# Nanobody mutations against a DUF4296 domain-containing protein

The target was a DUF4296 domain-containing protein from Cytophagales.

Target sequence: MRTIKWAVMLIFLSCNENSKPPKDILGREKMAEILADIHMAESRVSKMNLRSMDSSVVVFSKLQQDIWAKYEVDSSLYNKSYSYYASNPEAMNSLYEIVTQKLEKTDTTSVKQ

Starting nanobody, numbered sequentially along the chain: QVQLVESGGGLVQAGGSLRLSCAASESISRGTVMGWFRQAPGPEREFVATIRVVLGITYYRNSVKGRFTISRDNAKNTVYLQMNNMKPEDTAVYYCAATVGSGLFNLDSFDYWGQGTQVTVSS

Predicted structure:
């Protein structure tokens, strides 16, 4: 069955992306851009060696606000969108393939432990 | 639904090493953060280390940095905590935890917890 879809129905690209998000949440590409920036911020804060977790949360919150401004989104839209992907494993897997690619292009030494 | 099973606890002398393992019963999500927390005798529970399991981004409590290493084997859905140069103050029940939330630093939002494993460091 799968080979028939690949060999005959190359239109399948549209059909196999059936995890298209609802209209009122962020699409996969934009969500991946935001997540890549969030993970860069996480890596940056973890390397700061701040004295407490509370301090790390405060610094990360400020970086996250900058990310919201950059992409013209708010925390509500982001959280709703994240919940959709988190509850849909195939959509989350597809999303993180893109996130991983974006992080590898930016600087693999910045995100690697 | 998802079960976390810890192993590797025990008794060790100061300066020694232990490795804890935490196996997840299934892959939760590619956005998953897993981590280790510990509870010493008394009311205090504290963060030890977290890792974004797919990306490998780690975060450590300052008092364990350089002595403890968190790592993962995604093929086995398993996270490890290598504890070197152990000190009596590392004595605690160690809990594995996991969340699909967004927070490497959001320690009060972990959804799944293991049963805990006792680690005792004798002086």
């Amino acid at each position: 069955m799968r080979t028939i879809k690949w060999a005959v129905m190359l239109i399948f690209l549209s059909c196999n992306e059936n995890s298209k998000p609802p209209k009122d949440i962020l699409g996969r590409e934009k969500m991946a851009e935001i997540l890549a920036d969030i993970h860069m911020a996480e890596s940056r804060v973890s390397k700061m060696n701040l004295r407490s977790m509370d301090s790390s949360v405060v610094v990360f919150s400020k970086l996250q606000q900058d990310i919201w401004a950059k992409y013209e989104v708010d925390s509500s839209l982001y959280n709703k969108s994240y919940s959709y992907y988190a509850s849909n494993p195939e959509a989350m897997n597809s999303l993180y393939e893109i996130v991983t690619q974006k992080l590898e292009k930016t600087d693999t030494t910045s995100v690697k432990q | 639904q998802v079960q976390l099973v810890e192993s590797g606890g025990g008794l060790v002398q100061a300066g020694g090493s232990l490795r804890l393992s935490c196996a997840a019963s299934e892959s939760i999500s590619r956005g998953t953060v897993m981590g280790w927390f510990r509870q010493a005798p008394g009311p205090e529970r504290e963060f030890v280390a977290t890792i974004r399991v797919v990306l490998g981004i780690t975060y450590y409590r300052n008092s364990v940095k350089g002595r403890f290493t968190i790592s993962r084997d995604n093929a086995k859905n398993t996270v490890y905590l290598q504890m070197n140069n152990m000190k009596p103050e590392d004595t605690a029940v160690y809990y594995c935890a996991a969340t699909v939330g967004s927070g490497l630093f959001n320690l009060d939002s972990f959804d799944y917890w293991g049963q805990g494993t006792q680690v005792t460091v004798s002086s």

All structures and effects on binding described here were predicted computationally, and none was measured.

## 1. L55→H

The CDR2 mutation L55→H decreased predicted affinity, so the starting design remained the running best. Histidine lay against target H39 and L103, as leucine had, but the backbone hydrogen bond from binder V100 to target Y82 was lost. A polar ring may suit this partly hydrophobic patch less well than an aliphatic side chain.

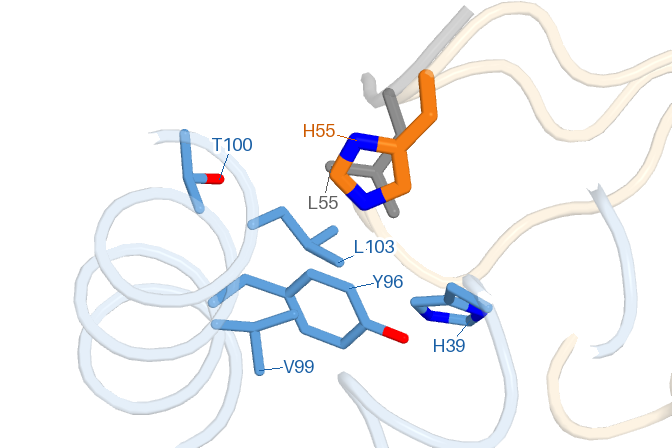
L55→H beside target H39, Y96 and L103, with the old side chain gray, the new one orange and target residues blue. The close-ups each come from a single predicted structure, whose polar contacts are dashed; the text goes by what most predictions agree on, which may be fewer bonds.

## 2. L107→I

Predicted affinity was essentially unchanged by L107→I in CDR3, which was not kept. Both isomers rested against target M53, suggesting that this hydrophobic contact tolerated either branching pattern.

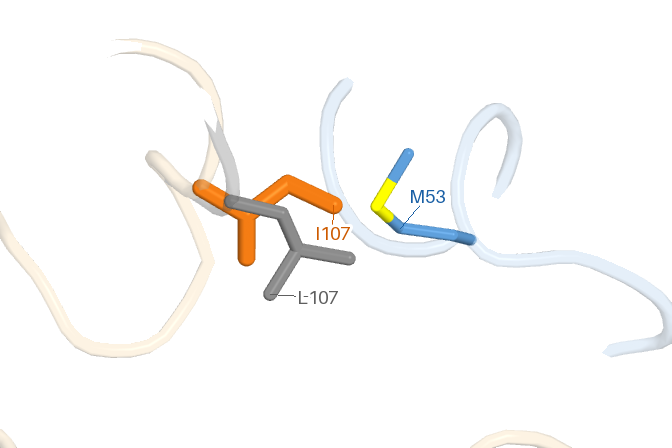
L107→I beside target M53.

## 3. G31→S, I57→S, T58→Q and F105→Q

Together, G31→S, I57→S, T58→Q and F105→Q were expected to reduce affinity sharply and were discarded. The variant could not be placed reliably on the target.

Previously, G31 in CDR1 had grazed target Y82, M92 and Y96. In CDR2, I57 had leaned on target H39 and S43, and T58 had made a backbone hydrogen bond to target S46. F105 in CDR3 had covered target E42, V45, S56 and F60. Replacing two hydrophobic side chains with polar ones plausibly cost packing, although no single mutation could be blamed.

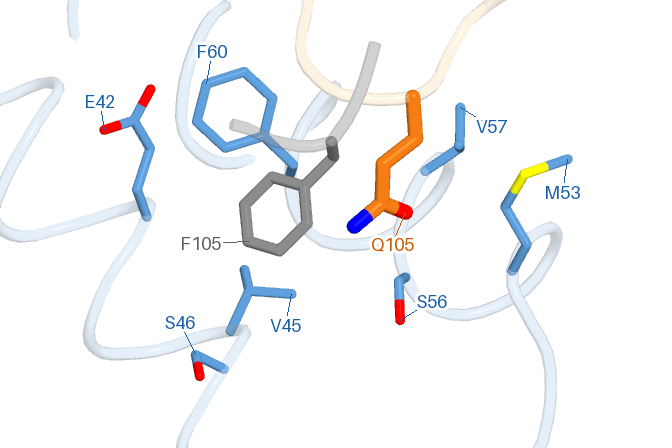
F105→Q among target E42, V45, S56 and F60.

## 4. V54→A

With V54→A in CDR2, predicted affinity increased, and this variant became the running best. Neither valine nor alanine touched the target consistently, so direct contacts did not explain the gain.

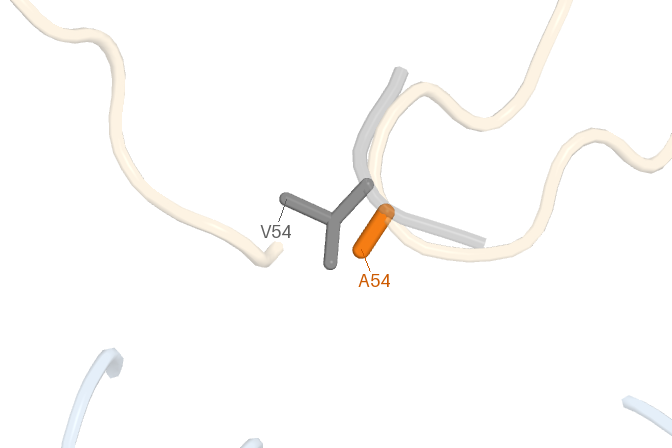
V54→A, with no target residue close enough to be drawn.

## 5. N106→P

N106→P in CDR3 was expected to enhance affinity and was carried forward alongside A54. Asparagine had made no lasting contact, whereas proline brushed target M53, and the neighboring binder F105 gained packing against target V57. Because proline restricts the backbone, it may have held the loop in a shape suited to this hydrophobic surface.

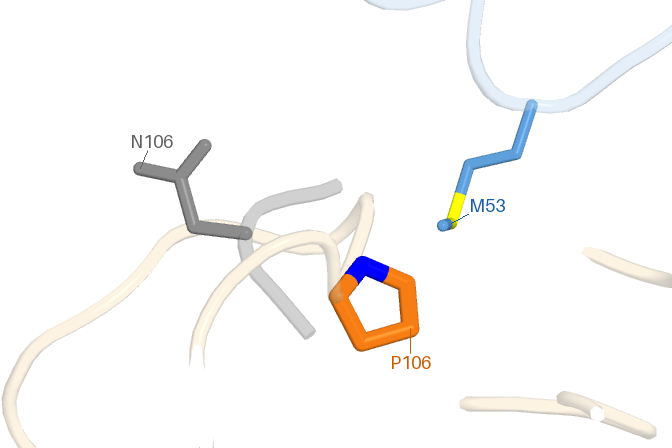
N106→P beside target M53.

## 6. R30→N, R52→T, V100→L and L104→R

Combining R30→N, R52→T, V100→L and L104→R caused a large decrease in predicted affinity, and the set was dropped. No dependable binding arrangement emerged.

In the running best, binder R30 lay along target N93, Y96 and E97, forming a salt bridge with E97. Binder R52 formed a salt bridge with target E42 and a hydrogen bond to target H39. In CDR3, V100 engaged target Y82 through its backbone and packed against target A86, while L104 only skimmed target E42. Removing both arginines may have been costly, but their effects could not be separated from those of the CDR3 mutations.

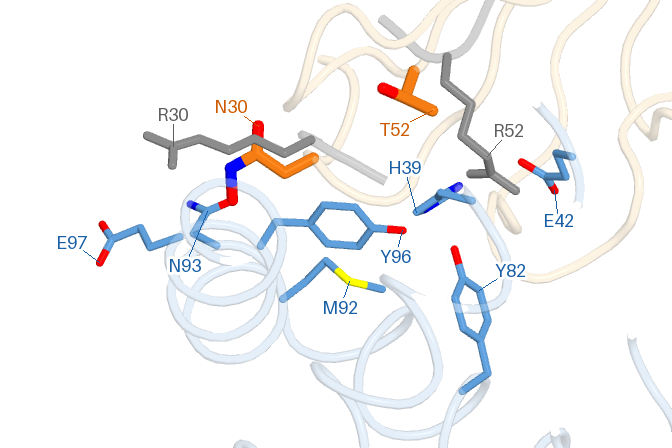
R30→N and R52→T near target H39, E42, N93, Y96 and E97.

## 7. G103→F

G103→F in CDR3 left predicted affinity about the same and was not adopted. Glycine had only grazed target E42. The new ring reached target F60, and binder A54 came against target Y96, so there was room for added bulk, though without a clear benefit.

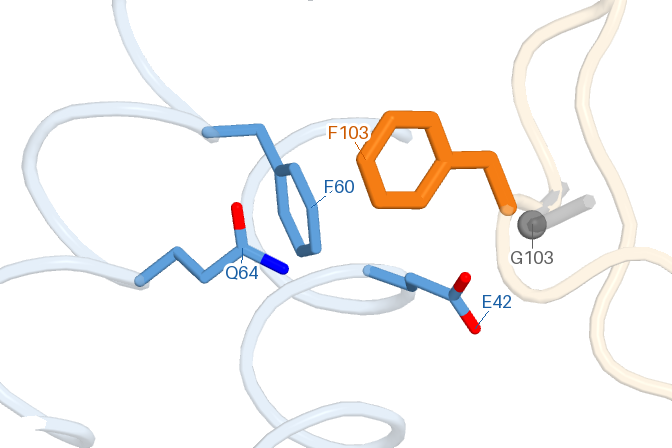
G103→F near target E42, F60 and Q64.

## 8. D108→E

No appreciable change in predicted affinity followed D108→E in CDR3, and aspartate was retained. The mutation lengthened the side chain while preserving its charge, and neither form made steady contact with the target.

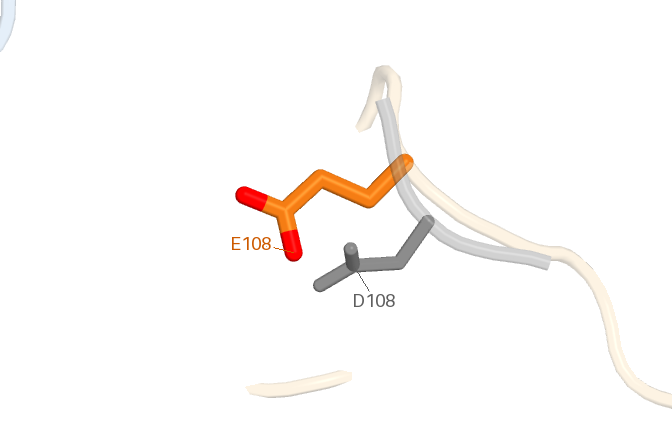
D108→E, with no target residue within drawing range.

## 9. P106→M

Predicted affinity decreased with P106→M, so proline stayed. Methionine did not maintain the light contact with target M53, and the hydrogen bond from binder framework residue K65 to target N49 disappeared. Since both asparagine and methionine fared worse than proline, backbone restraint seemed a likelier requirement here than hydrophobicity alone.

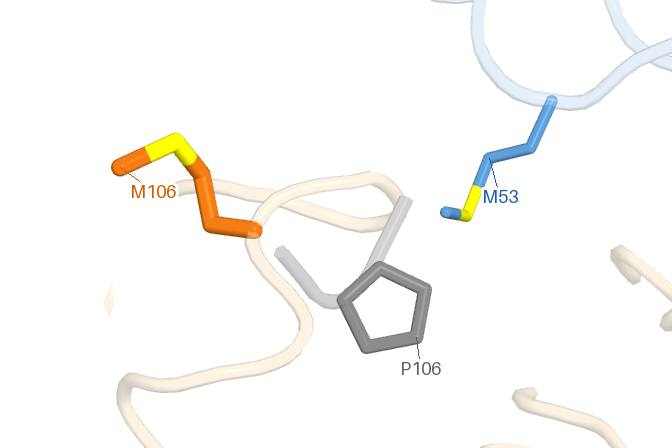
P106→M near target M53.

## 10. G31→N

The CDR1 mutation G31→N was expected to reduce affinity greatly and was rejected. Where glycine had made only glancing contact with target Y82, M92 and Y96, asparagine hydrogen-bonded to both tyrosines and pressed against Y96. However, adjacent binder R30 lost its backbone hydrogen bond to target N93. Fitting a side chain here may have displaced the loop, at a cost that the new bonds did not repay.

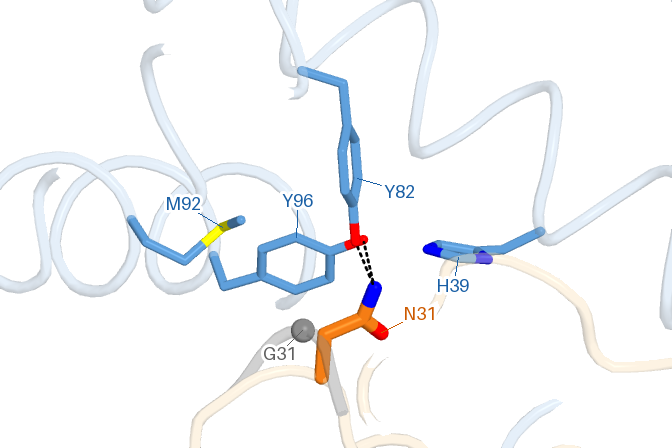
G31→N among target Y82, M92 and Y96.

## 11. R52→H

R52→H in CDR2 had little effect on predicted affinity, and the running best kept its arginine. The salt bridge to target E42 and the hydrogen bond to target H39 were lost, as was the contact between binder F105 and target V57. Histidine instead packed against target Y96, which may have compensated. The salt bridge therefore appeared replaceable.

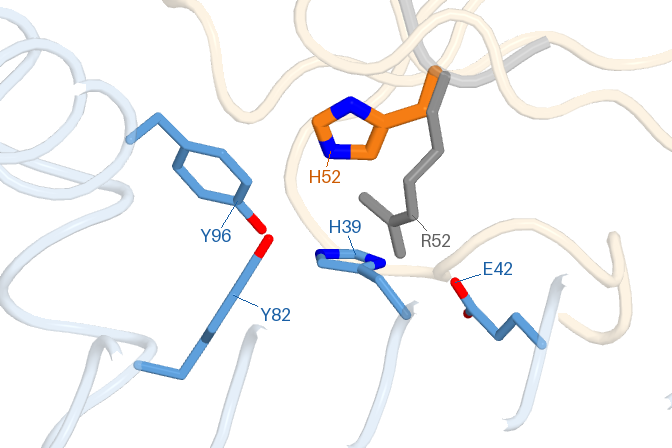
R52→H near target H39, E42 and Y96.

## 12. G101→D

Predicted affinity held roughly steady with G101→D in CDR3, which was not carried forward. Glycine had lightly touched target Y82, whereas aspartate found no consistent partner. Binder F105 again lost contact with target V57, suggesting that this contact contributed little on its own.

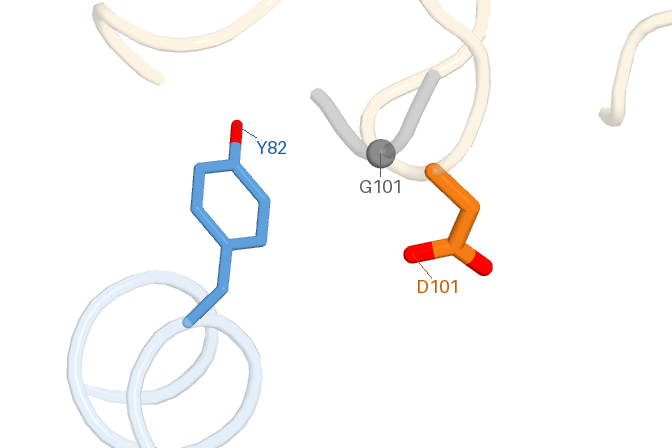
G101→D near target Y82.

## 13. G103→L

Introducing G103→L made no clear difference to predicted affinity, and the running best stood. Like phenylalanine in round 7, leucine exchanged a faint contact with target E42 for packing against target F60. Neither aromatic nor aliphatic bulk was enough by itself to improve the design.

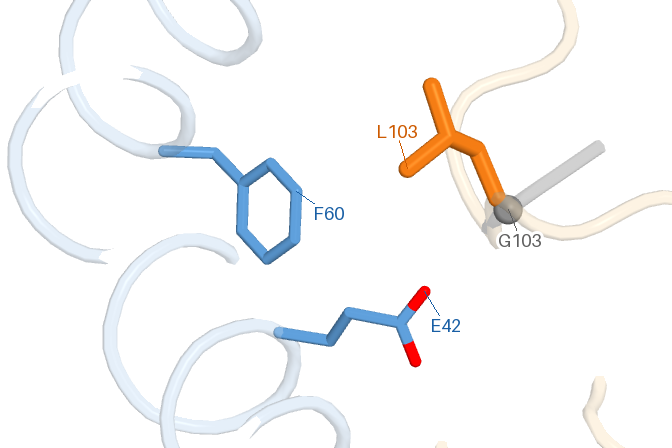
G103→L near target E42 and F60.

## 14. R52→N

A steep decrease in predicted affinity accompanied R52→N, which was discarded. Asparagine only just reached target H39 and kept none of arginine's interactions with target E42. Binder V100 lost its backbone hydrogen bond to target Y82, although binder G31 gained one, and binder F105 left target V57. Unlike histidine, asparagine found no substitute packing, suggesting that this position needed either arginine's reach and charge or a ring able to meet target Y96.

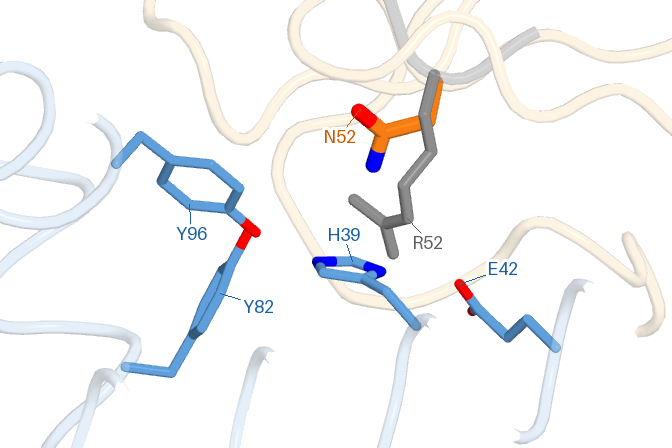
R52→N near target H39, E42, Y82 and Y96.

## 15. S102→Q, G103→F, F105→L and S109→D

The CDR3 mutations S102→Q, G103→F, F105→L and S109→D jointly increased predicted affinity, and all four entered the running best.

Serine at binder position 102 had made no steady contact, but the longer glutamine hydrogen-bonded to target N79 and lay against target Y82. Binder G101 also gained a backbone hydrogen bond to Y82. Binder F103 again reached target F60. The smaller binder L105 kept phenylalanine's contacts with target S56, V57 and F60 while giving up those with E42 and M53. Neither serine nor aspartate at binder position 109 engaged the target consistently.

G103→F alone had been neutral, so the gain presumably required at least one of the other mutations, but none was tested separately.

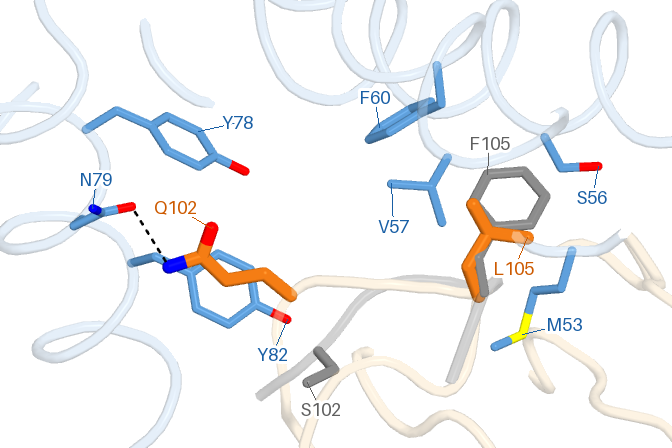
F105→L and S102→Q near target S56, V57, F60, N79 and Y82.

## 16. L104→Y

L104→Y in CDR3 was expected to reduce affinity substantially, so leucine was retained. Leucine had packed against target E42 and formed a backbone hydrogen bond with it. Tyrosine still lay against E42 and hydrogen-bonded to the backbone of target E42 and S46, but binder V100 lost its bond to target Y82. The larger ring may have shifted CDR3 away from its favored position.

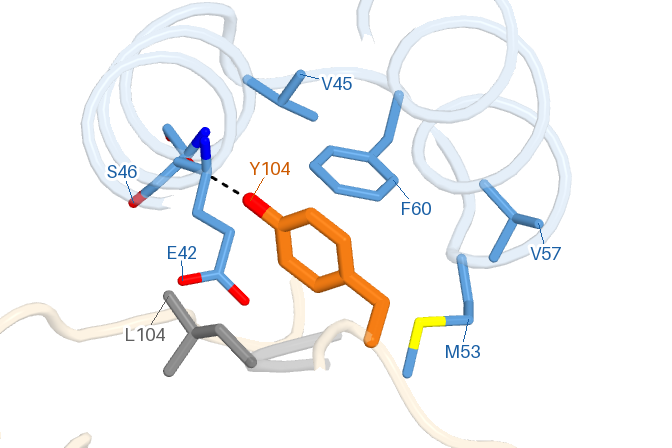
L104→Y near target E42, V45 and S46, with the old binder laid onto the new pose.

## The final design and what the target wants

The best design overall came from round 15 and carried V54→A, S102→Q, G103→F, F105→L, N106→P and S109→D. Its modelled interface was confident, and its predicted affinity was far higher than that of the starting nanobody.

Final sequence: QVQLVESGGGLVQAGGSLRLSCAASESISRGTVMGWFRQAPGPEREFVATIRVALGITYYRNSVKGRFTISRDNAKNTVYLQMNNMKPEDTAVYYCAATVGQFLLPLDDFDYWGQGTQVTVSS

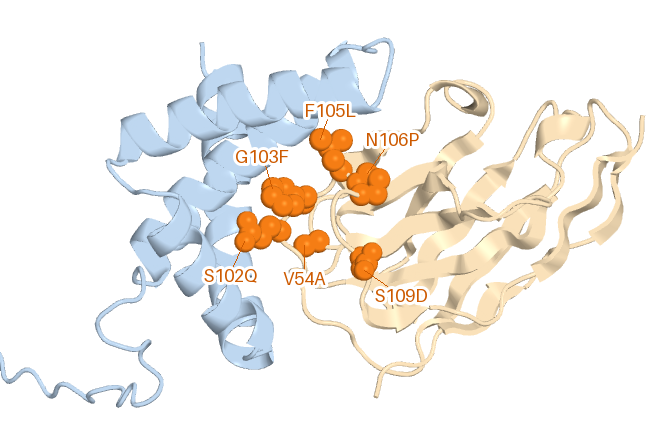
The final complex, with the target pale blue, the binder pale orange and side chains that differ from the start shown as orange spheres.

The predictions favored a hydrophobic CDR3 stretch, F103, L104, L105, P106 and L107, laid over target E42, M53, V57 and F60, with proline preferred at 106. Just before it, the backbones of binder V100 and G101 bonded to target Y82, and binder Q102 reached target N79. Every variant seen to lose the V100 bond had lower predicted affinity.

In CDR2, the predictions favored arginine or histidine at 52, alanine over valine at 54, and leucine over histidine at 55. In CDR1, they favored glycine at 31, beside the R30 salt bridge to target E97. Binder I57, T58, Y59, N62 and K65 completed the interface along target H39 to S56, although neither they nor R30 were varied individually.

The predictions argued against asparagine at binder positions 31 and 52, tyrosine at 104, methionine at 106, and replacing several established contact residues at once with polar ones. They favored side chains that preserved the existing backbone hydrogen bonds over those that added new bonds at their expense.